# Swapping side chains on a minibinder for GTP cyclohydrolase

The target is GTP cyclohydrolase from *Lacticaseibacillus sharpeae*.

Target sequence: MKEAGLMFSANKNRYATFGVLTRTSGPIVDAIWAIIDQNLQGVFPLQNLLKFSLKNKDGQLQVVFSEKDLDGGLAVDLNFDYSTDFPDAVFAYDDGNVQTVLLESEMD

Starting binder: SVTFYVEIEQTEDSVTVTIYIIDSQGNEREIKITIPKDSNIENLYVIITVEGEEKVFEISYDEDTREWVVTEYN

Predicted structure:
């Protein structure tokens, strides 16, 4: 029997698209995976698609987690400068085998 | 009536905040949030909605006391 809500297990292979790395950075992608592993697992029931909005908070990056049909969320103030090159959001997708951080424009 | 209890535990490497939630039916739920002390996290806001009531818990470092603290917002 499959258990619902066991998305984003940290023992799977994790990737970021070229688009995400170009628009953000490796350290920011690393921070997103850390938020999933340390601050979301066991806190919220994670589905297969997670949204991370990239907000400008007085020149610093704030990451706001949200998920479809979730009553709640998480906002994290990170020690990174905000850049206007950042997309409005990045998404983490778990297809059951691999996990990928990608842009909204890369979701088909 | 929903009840929230908050505990904070600090180790040399991390801060762990435990939020206990007891809903109006007496059902219990536990949320644990861990922040590594050497992380890039400056502040973390947990937004929890129970029975239509939204509660925000801010986990942050208090420069005056030099300790991590939890602040509740209604």
């Amino acid at each position: 029997m499959k258990e619902a809500g066991l998305m984003f297990s940290a023992n799977k292979n994790r990737y970021a698209t070229f688009g995400v790395l170009t628009r953000t950075s490796g350290p920011i992608v690393d921070a997103i995976w850390a938020i999933i592993d340390q601050n979301l697992q066991g806190v919220f029931p994670l589905q297969n698609l997670l949204k991370f909005s990239l907000k400008n908070k007085d020149g610093q990056l704030q990451v706001v987690f949200s998920e479809k049909d979730l009553d709640g969320g998480l906002a994290v103030d990170l020690n990174f400068d905000y850049s206007t090159d950042f997309p409005d959001a990045v998404f983490a997708y778990d297809d059951g085998n691999v996990q990928t951080v990608l842009l909204e424009s890369e979701m088909d | 009536s929903v009840t929230f209890y908050v505990e904070i535990e600090q180790t040399e490497d991390s801060v762990t905040v435990t939020i206990y939630i007891i809903d109006s039916q007496g059902n219990e739920r536990e949320i644990k949030i861990t922040i590594p002390k050497d992380s890039n996290i400056e502040n973390l806001y947990v937004i929890i909605t129970v029975e239509g009531e939204e509660k925000v818990f801010e986990i942050s470092y208090d420069e005056d006391t030099r300790e991590w603290v939890v602040t509740e917002y209604n």

All structures and effects here are computed, not measured: each outcome compares how a prediction model rates two interfaces.

## 1. What do E42→H and L44→F do together?

Binder E42 pairs its backbone with target D77 and touches N79, while binder L44 rests against target N39, L74 and V76. The variant scores far below the start, and the model cannot place it reliably. Phenylalanine may be too bulky here, but either swap could be responsible.

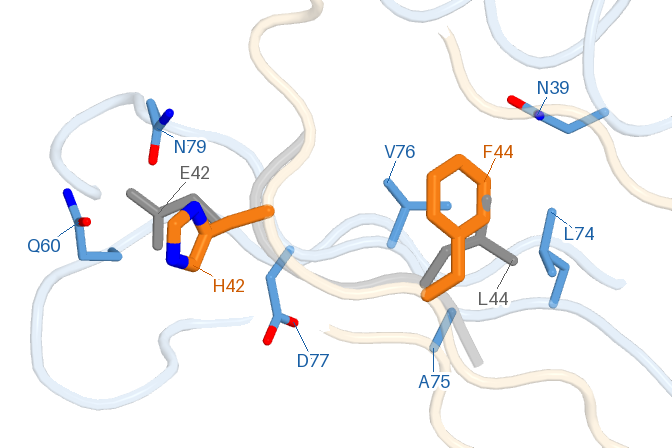
E42→H and L44→F near target L74, V76 and D77, with old side chains gray, new ones orange and target residues blue. Throughout, dashed lines are the polar contacts of just the one model drawn; only those that persist from model to model count as bonds in the text.

## 2. How does L44→M fare?

This swap replaces only the leucine lying against target N39, L74 and V76. Predicted binding is essentially unchanged, so the start remains the working design. Methionine reaches the same residues, probably because its flexible, oily chain can fill leucine's space.

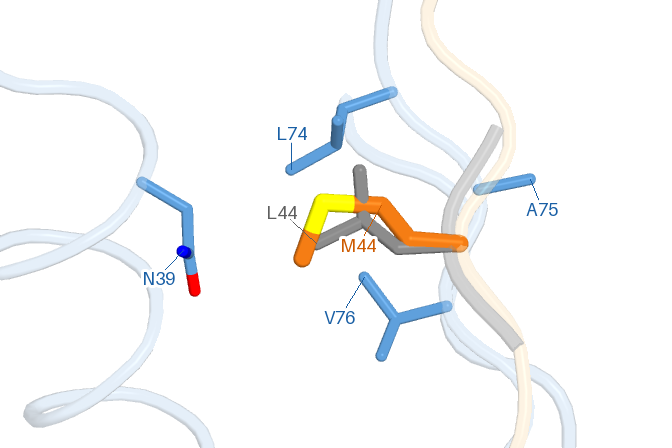
L44→M beside target N39, L74 and V76.

## 3. What about E42→Y with N43→H?

Both original residues pair backbones with target D77, and binder N43 adds another hydrogen bond to it. The swaps are predicted to diminish binding sharply. Backbone pairing survives and tyrosine reaches target L78, but histidine lacks the extra bond. That loss may matter, though neither swap is tested alone.

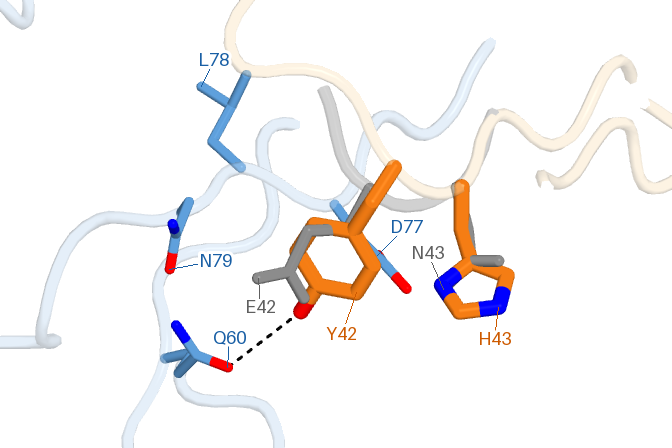
E42→Y and N43→H near target D77, L78 and N79.

## 4. What follows from I33→V and I47→R?

Binder I33 grazes target N39 and V43, while binder I47 lies over target G72 and G73. The pair is predicted to be tolerated, without a gain. Valine settles against its neighbors, arginine keeps isoleucine's contacts, and binder V46 leaves target L74. Small changes may be offsetting each other.

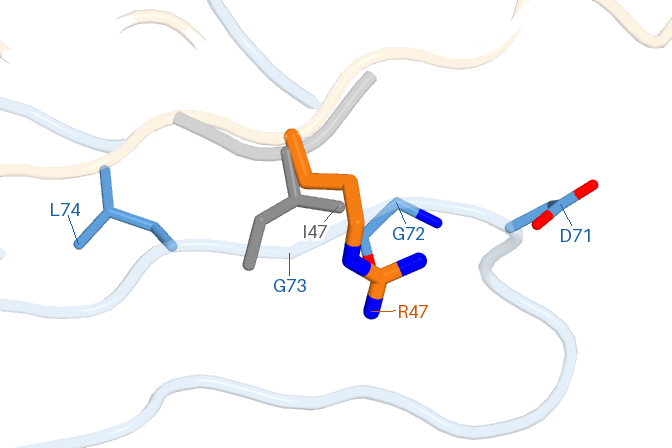
I47→R over target G72 and G73.

## 5. Does I41→L make a difference?

I41 sits in a binder loop, touching target V76. By the model, the variant is far less likely to bind. Leucine still touches V76. Elsewhere, binder I47 loses target G72, while binder I33 and Y45 gain contacts with target V43 and D77, respectively. These shifts do not explain so large a drop.

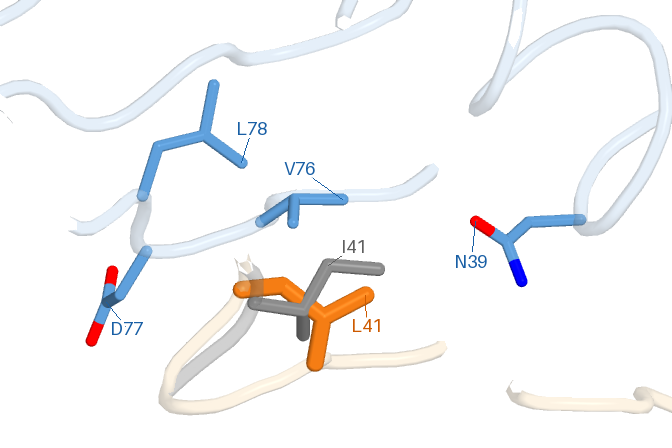
I41→L beside target V76.

## 6. What happens with L44→P?

L44 meets target N39, L74 and V76 from the binder's fourth strand. Proline is predicted to be severely damaging. It only brushes the target, and binder N43 loses its extra bond to target D77. Proline's short ring and missing backbone NH probably cost both packing and strand regularity.

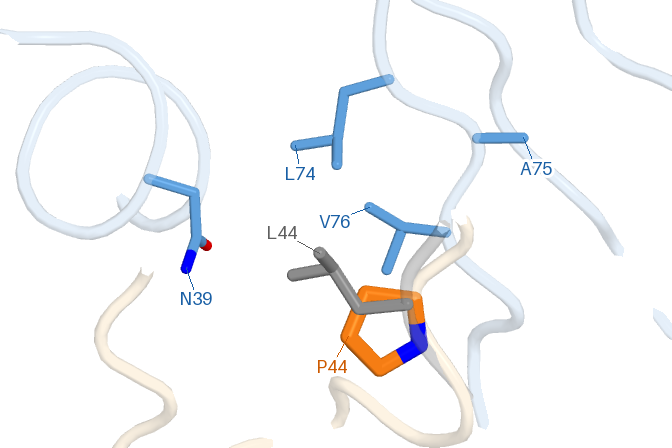
L44→P near target L74, A75 and V76.

## 7. Where does I31→L lead?

I31, on the binder's third strand, leans on target V43. The variant scores level with the working design and is set aside. Leucine keeps the contact, suggesting that branching matters little here.

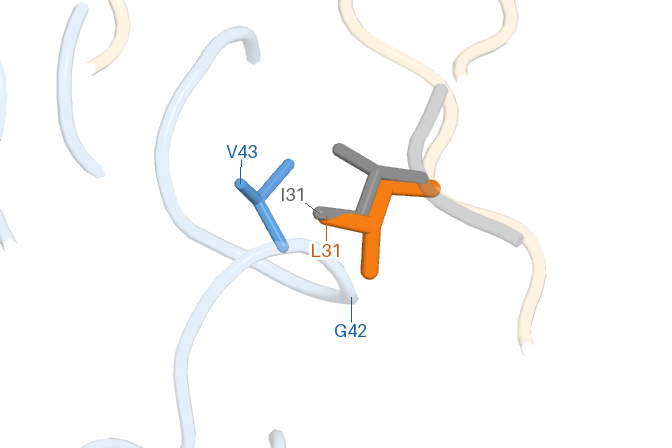
I31→L beside target G42 and V43.

## 8. What does I47→W change?

Binder I47 covers target G72 and G73, pairing its backbone with the latter. The swap is predicted to boost binding, and this variant becomes the working design.

Tryptophan keeps those contacts and extends to target L74 and A75. Binder T49 gains a backbone bond with target D71, and binder V46 shifts from target L74 to F44. Glycines have no side chains and plausibly leave room for a broad ring, though the gain need not come from the ring's own contacts.

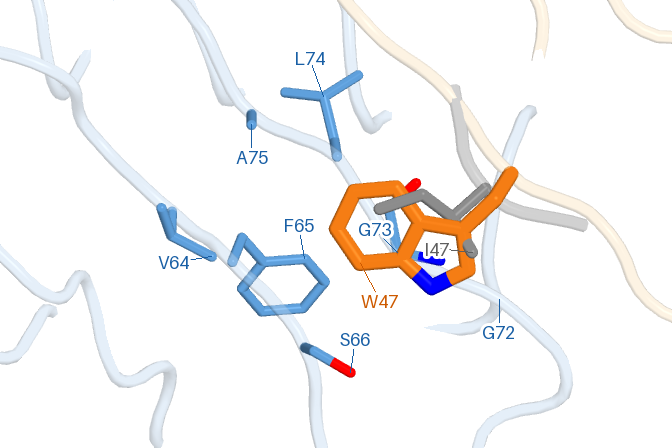
I47→W alongside target G72, G73, L74 and A75.

## 9. How does the model respond to E42→L?

Binder E42 now hydrogen-bonds to target Q60, besides pairing with D77 and touching N79. Predicted binding holds steady, and glutamate stays. Leucine gives up the Q60 bond but keeps the backbone pairing and lies along target D77, L78 and N79. A negative charge seems unnecessary here.

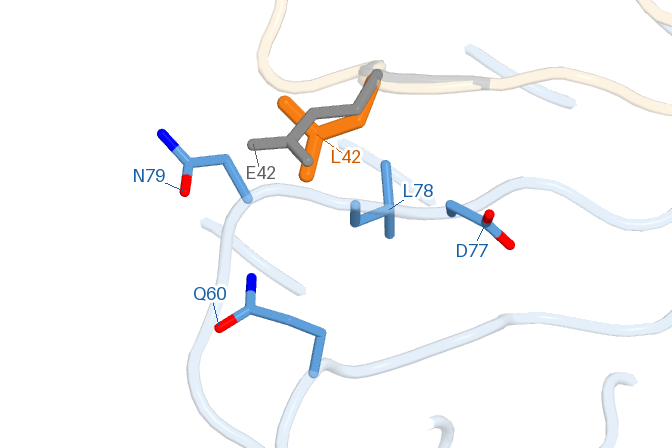
E42→L near target Q60, D77 and N79.

## 10. What is the effect of V46→I?

Binder V46 contacts target F44. The larger residue is predicted to be tolerated but no better, and is not kept. Isoleucine touches both target F44 and L74, so there appears to be room for its extra carbon, with little reward.

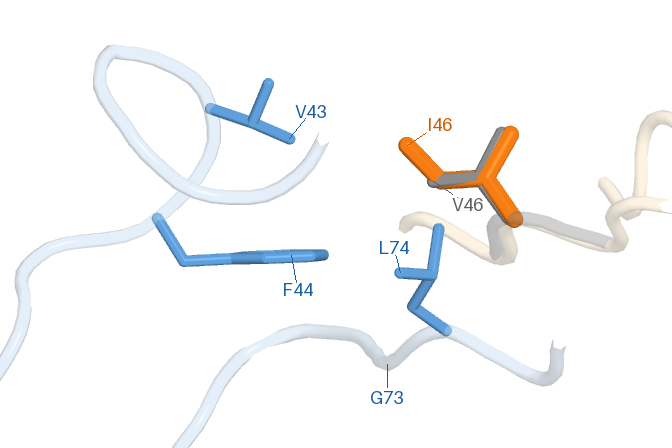
V46→I near target F44 and L74.

## 11. How does W47→D compare?

Binder W47 spans the target from G72 to A75. The variant is about as likely to bind, by the model, and tryptophan stays. Aspartate retains the glycine contacts and backbone pairing but loses target L74 and A75, while binder bonds to target D71 and Q60 also disappear. The contacts do not explain the tie, which cautions against crediting tryptophan's earlier gain to size alone.

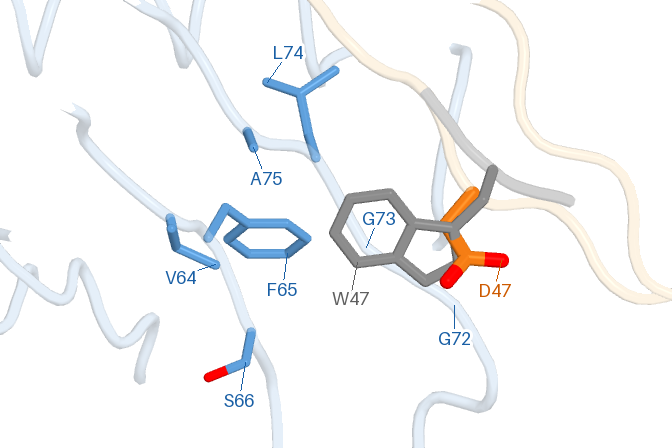
W47→D alongside target G72, G73, L74 and A75.

## 12. Does E42→D shift anything?

This shortens the binder residue that meets target Q60, D77 and N79. The predicted effect is neutral, leaving the working design as it is. Aspartate preserves the hydrogen bonds. Glutamate, leucine and aspartate all pair backbones with target D77, which may be this position's main job.

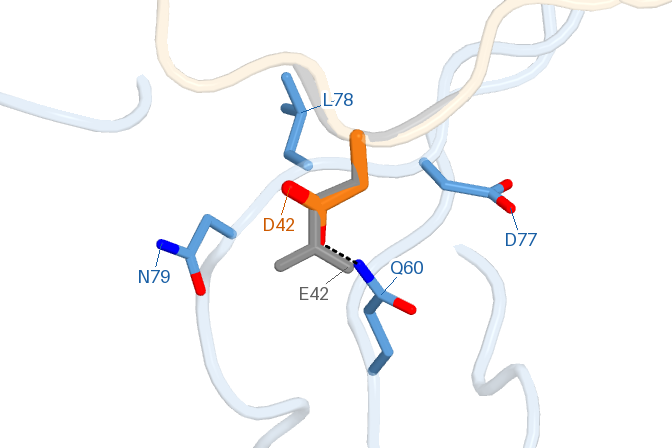
E42→D near target Q60, D77 and N79.

## 13. What comes of I35→M plus L44→I?

Binder I35 only skims target N39, whereas binder L44 sits against N39, L74 and V76 on the target. This variant scores below the working design. Methionine gains no real contact, isoleucine loses N39, and binder E42 drops its bond to target Q60. Branching nearer the backbone may limit reach at position 44, but the swaps cannot be separated.

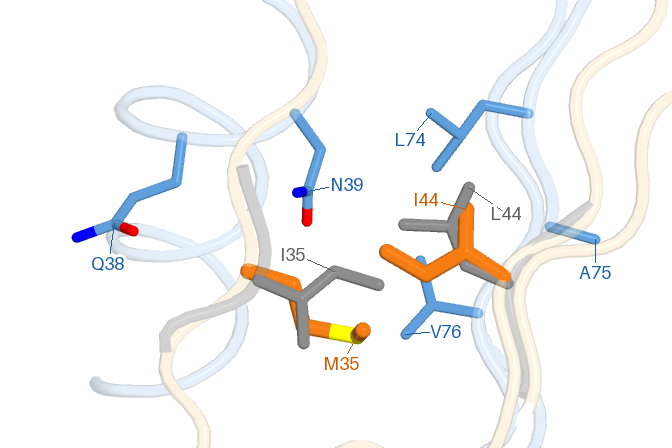
I35→M and L44→I near target N39, L74 and V76.

## 14. How do R29→I and T34→Y play out?

Binder R29 hydrogen-bonds to the backbone of target V43, and binder T34 uses its backbone to bond with target Q38 and N39. Together the swaps are predicted to diminish binding. Tyrosine keeps those bonds and leans on Q38, but isoleucine makes no lasting contact, and binder L44 slips off target N39. The lost contacts may outweigh the added packing.

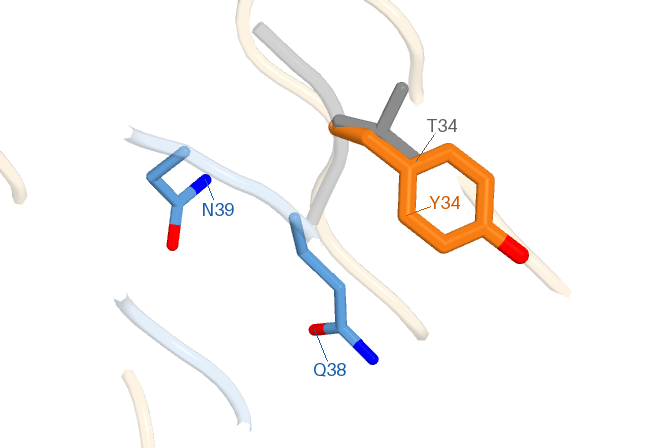
T34→Y beside target Q38 and N39.

## 15. What if I33→F accompanies T34→I?

Binder I33 touches target N39, next to binder T34's bonds with target Q38 and N39. The model rates this pair less likely to bind. Phenylalanine adds contact with target V43, but the backbone bond to Q38 disappears, and binder V46 trades target F44 for L74. One or both swaps may nudge the strand out of position against the target helix.

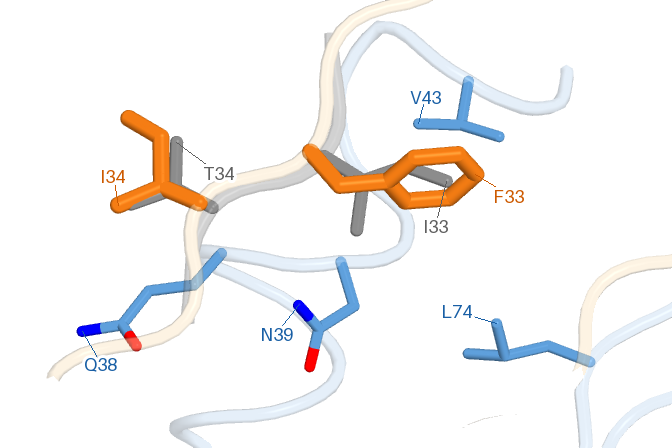
I33→F and T34→I near target Q38, N39 and V43.

## 16. What results from I31→K and N40→P?

Binder I31 touches target V43, while N40, in the binder loop, pairs backbones with target N79 and touches F80. The combination is predicted to be advantageous, and both swaps join W47 in the working design.

Lysine still rests on target V43 and adds a hydrogen bond to its backbone. Proline keeps asparagine's contacts and adds target L78. Lysine's long stem and polar tip may suit its site, and proline may steady the loop, but their shares of the gain are unknown.

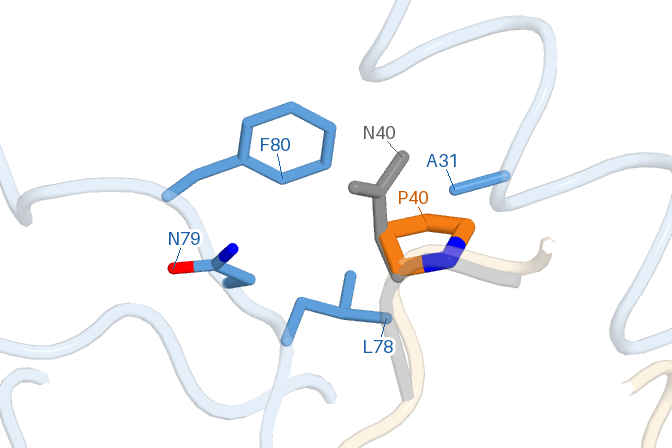
N40→P beside target L78, N79 and F80.

## 17. How do I19→Y and P36→D fare?

Binder I19 has no consistent target contact, and binder P36 rests against target Q38. The variant scores below the working design. Tyrosine also makes no lasting contact, aspartate replaces packing with a hydrogen bond to Q38, and binder V46 loses target L74. The cost could come from losing proline's rigidity or from tyrosine disturbing the binder's fold.

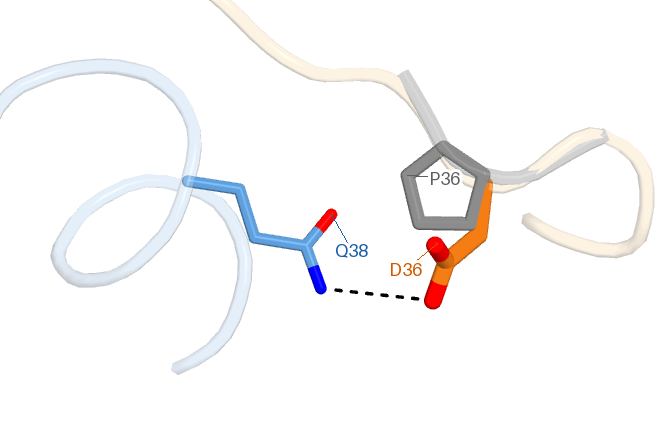
P36→D beside target Q38.

## What does this target want from a binder?

The best design overall carries I31→K, N40→P and I47→W. It scores far above the start, with a confidently predicted interface.

Final binder: SVTFYVEIEQTEDSVTVTIYIIDSQGNEREKKITIPKDSPIENLYVWITVEGEEKVFEISYDEDTREWVVTEYN

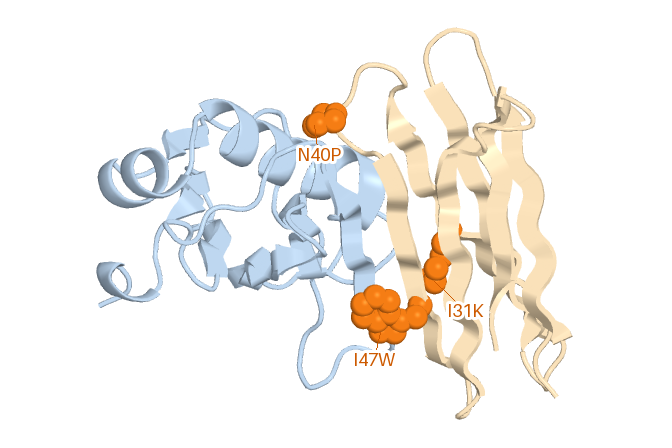
The final complex, with the target pale blue, the binder pale orange and side chains changed from the start as orange spheres.

The predictions favor a binder whose fourth strand and preceding loop pair backbones with the target from D71 to N79. Along that stretch of the binder, they favor isoleucine at 41, leucine or methionine at 44, and valine or isoleucine at 46, facing the target's hydrophobic V76, L74 and F44. Binder N43 and Y45 supply backbone pairing, and Y45 also bonds to target K57. Position 42 accepts either acid or leucine. Tryptophan is preferred to isoleucine at 47, although aspartate scores about as well as tryptophan.

The binder's third strand meets target Q38, N39 and V43. Here the predictions favor lysine at 31, combined with proline at 40 in the loop, and keeping R29, T34 and P36, though that evidence comes only from paired swaps.

The clearest predicted liabilities are leucine at 41 and proline at 44, along with E42→H plus L44→F and E42→Y plus N43→H. Extra contacts alone are a poor guide, since several variants add them without any gain in predicted binding.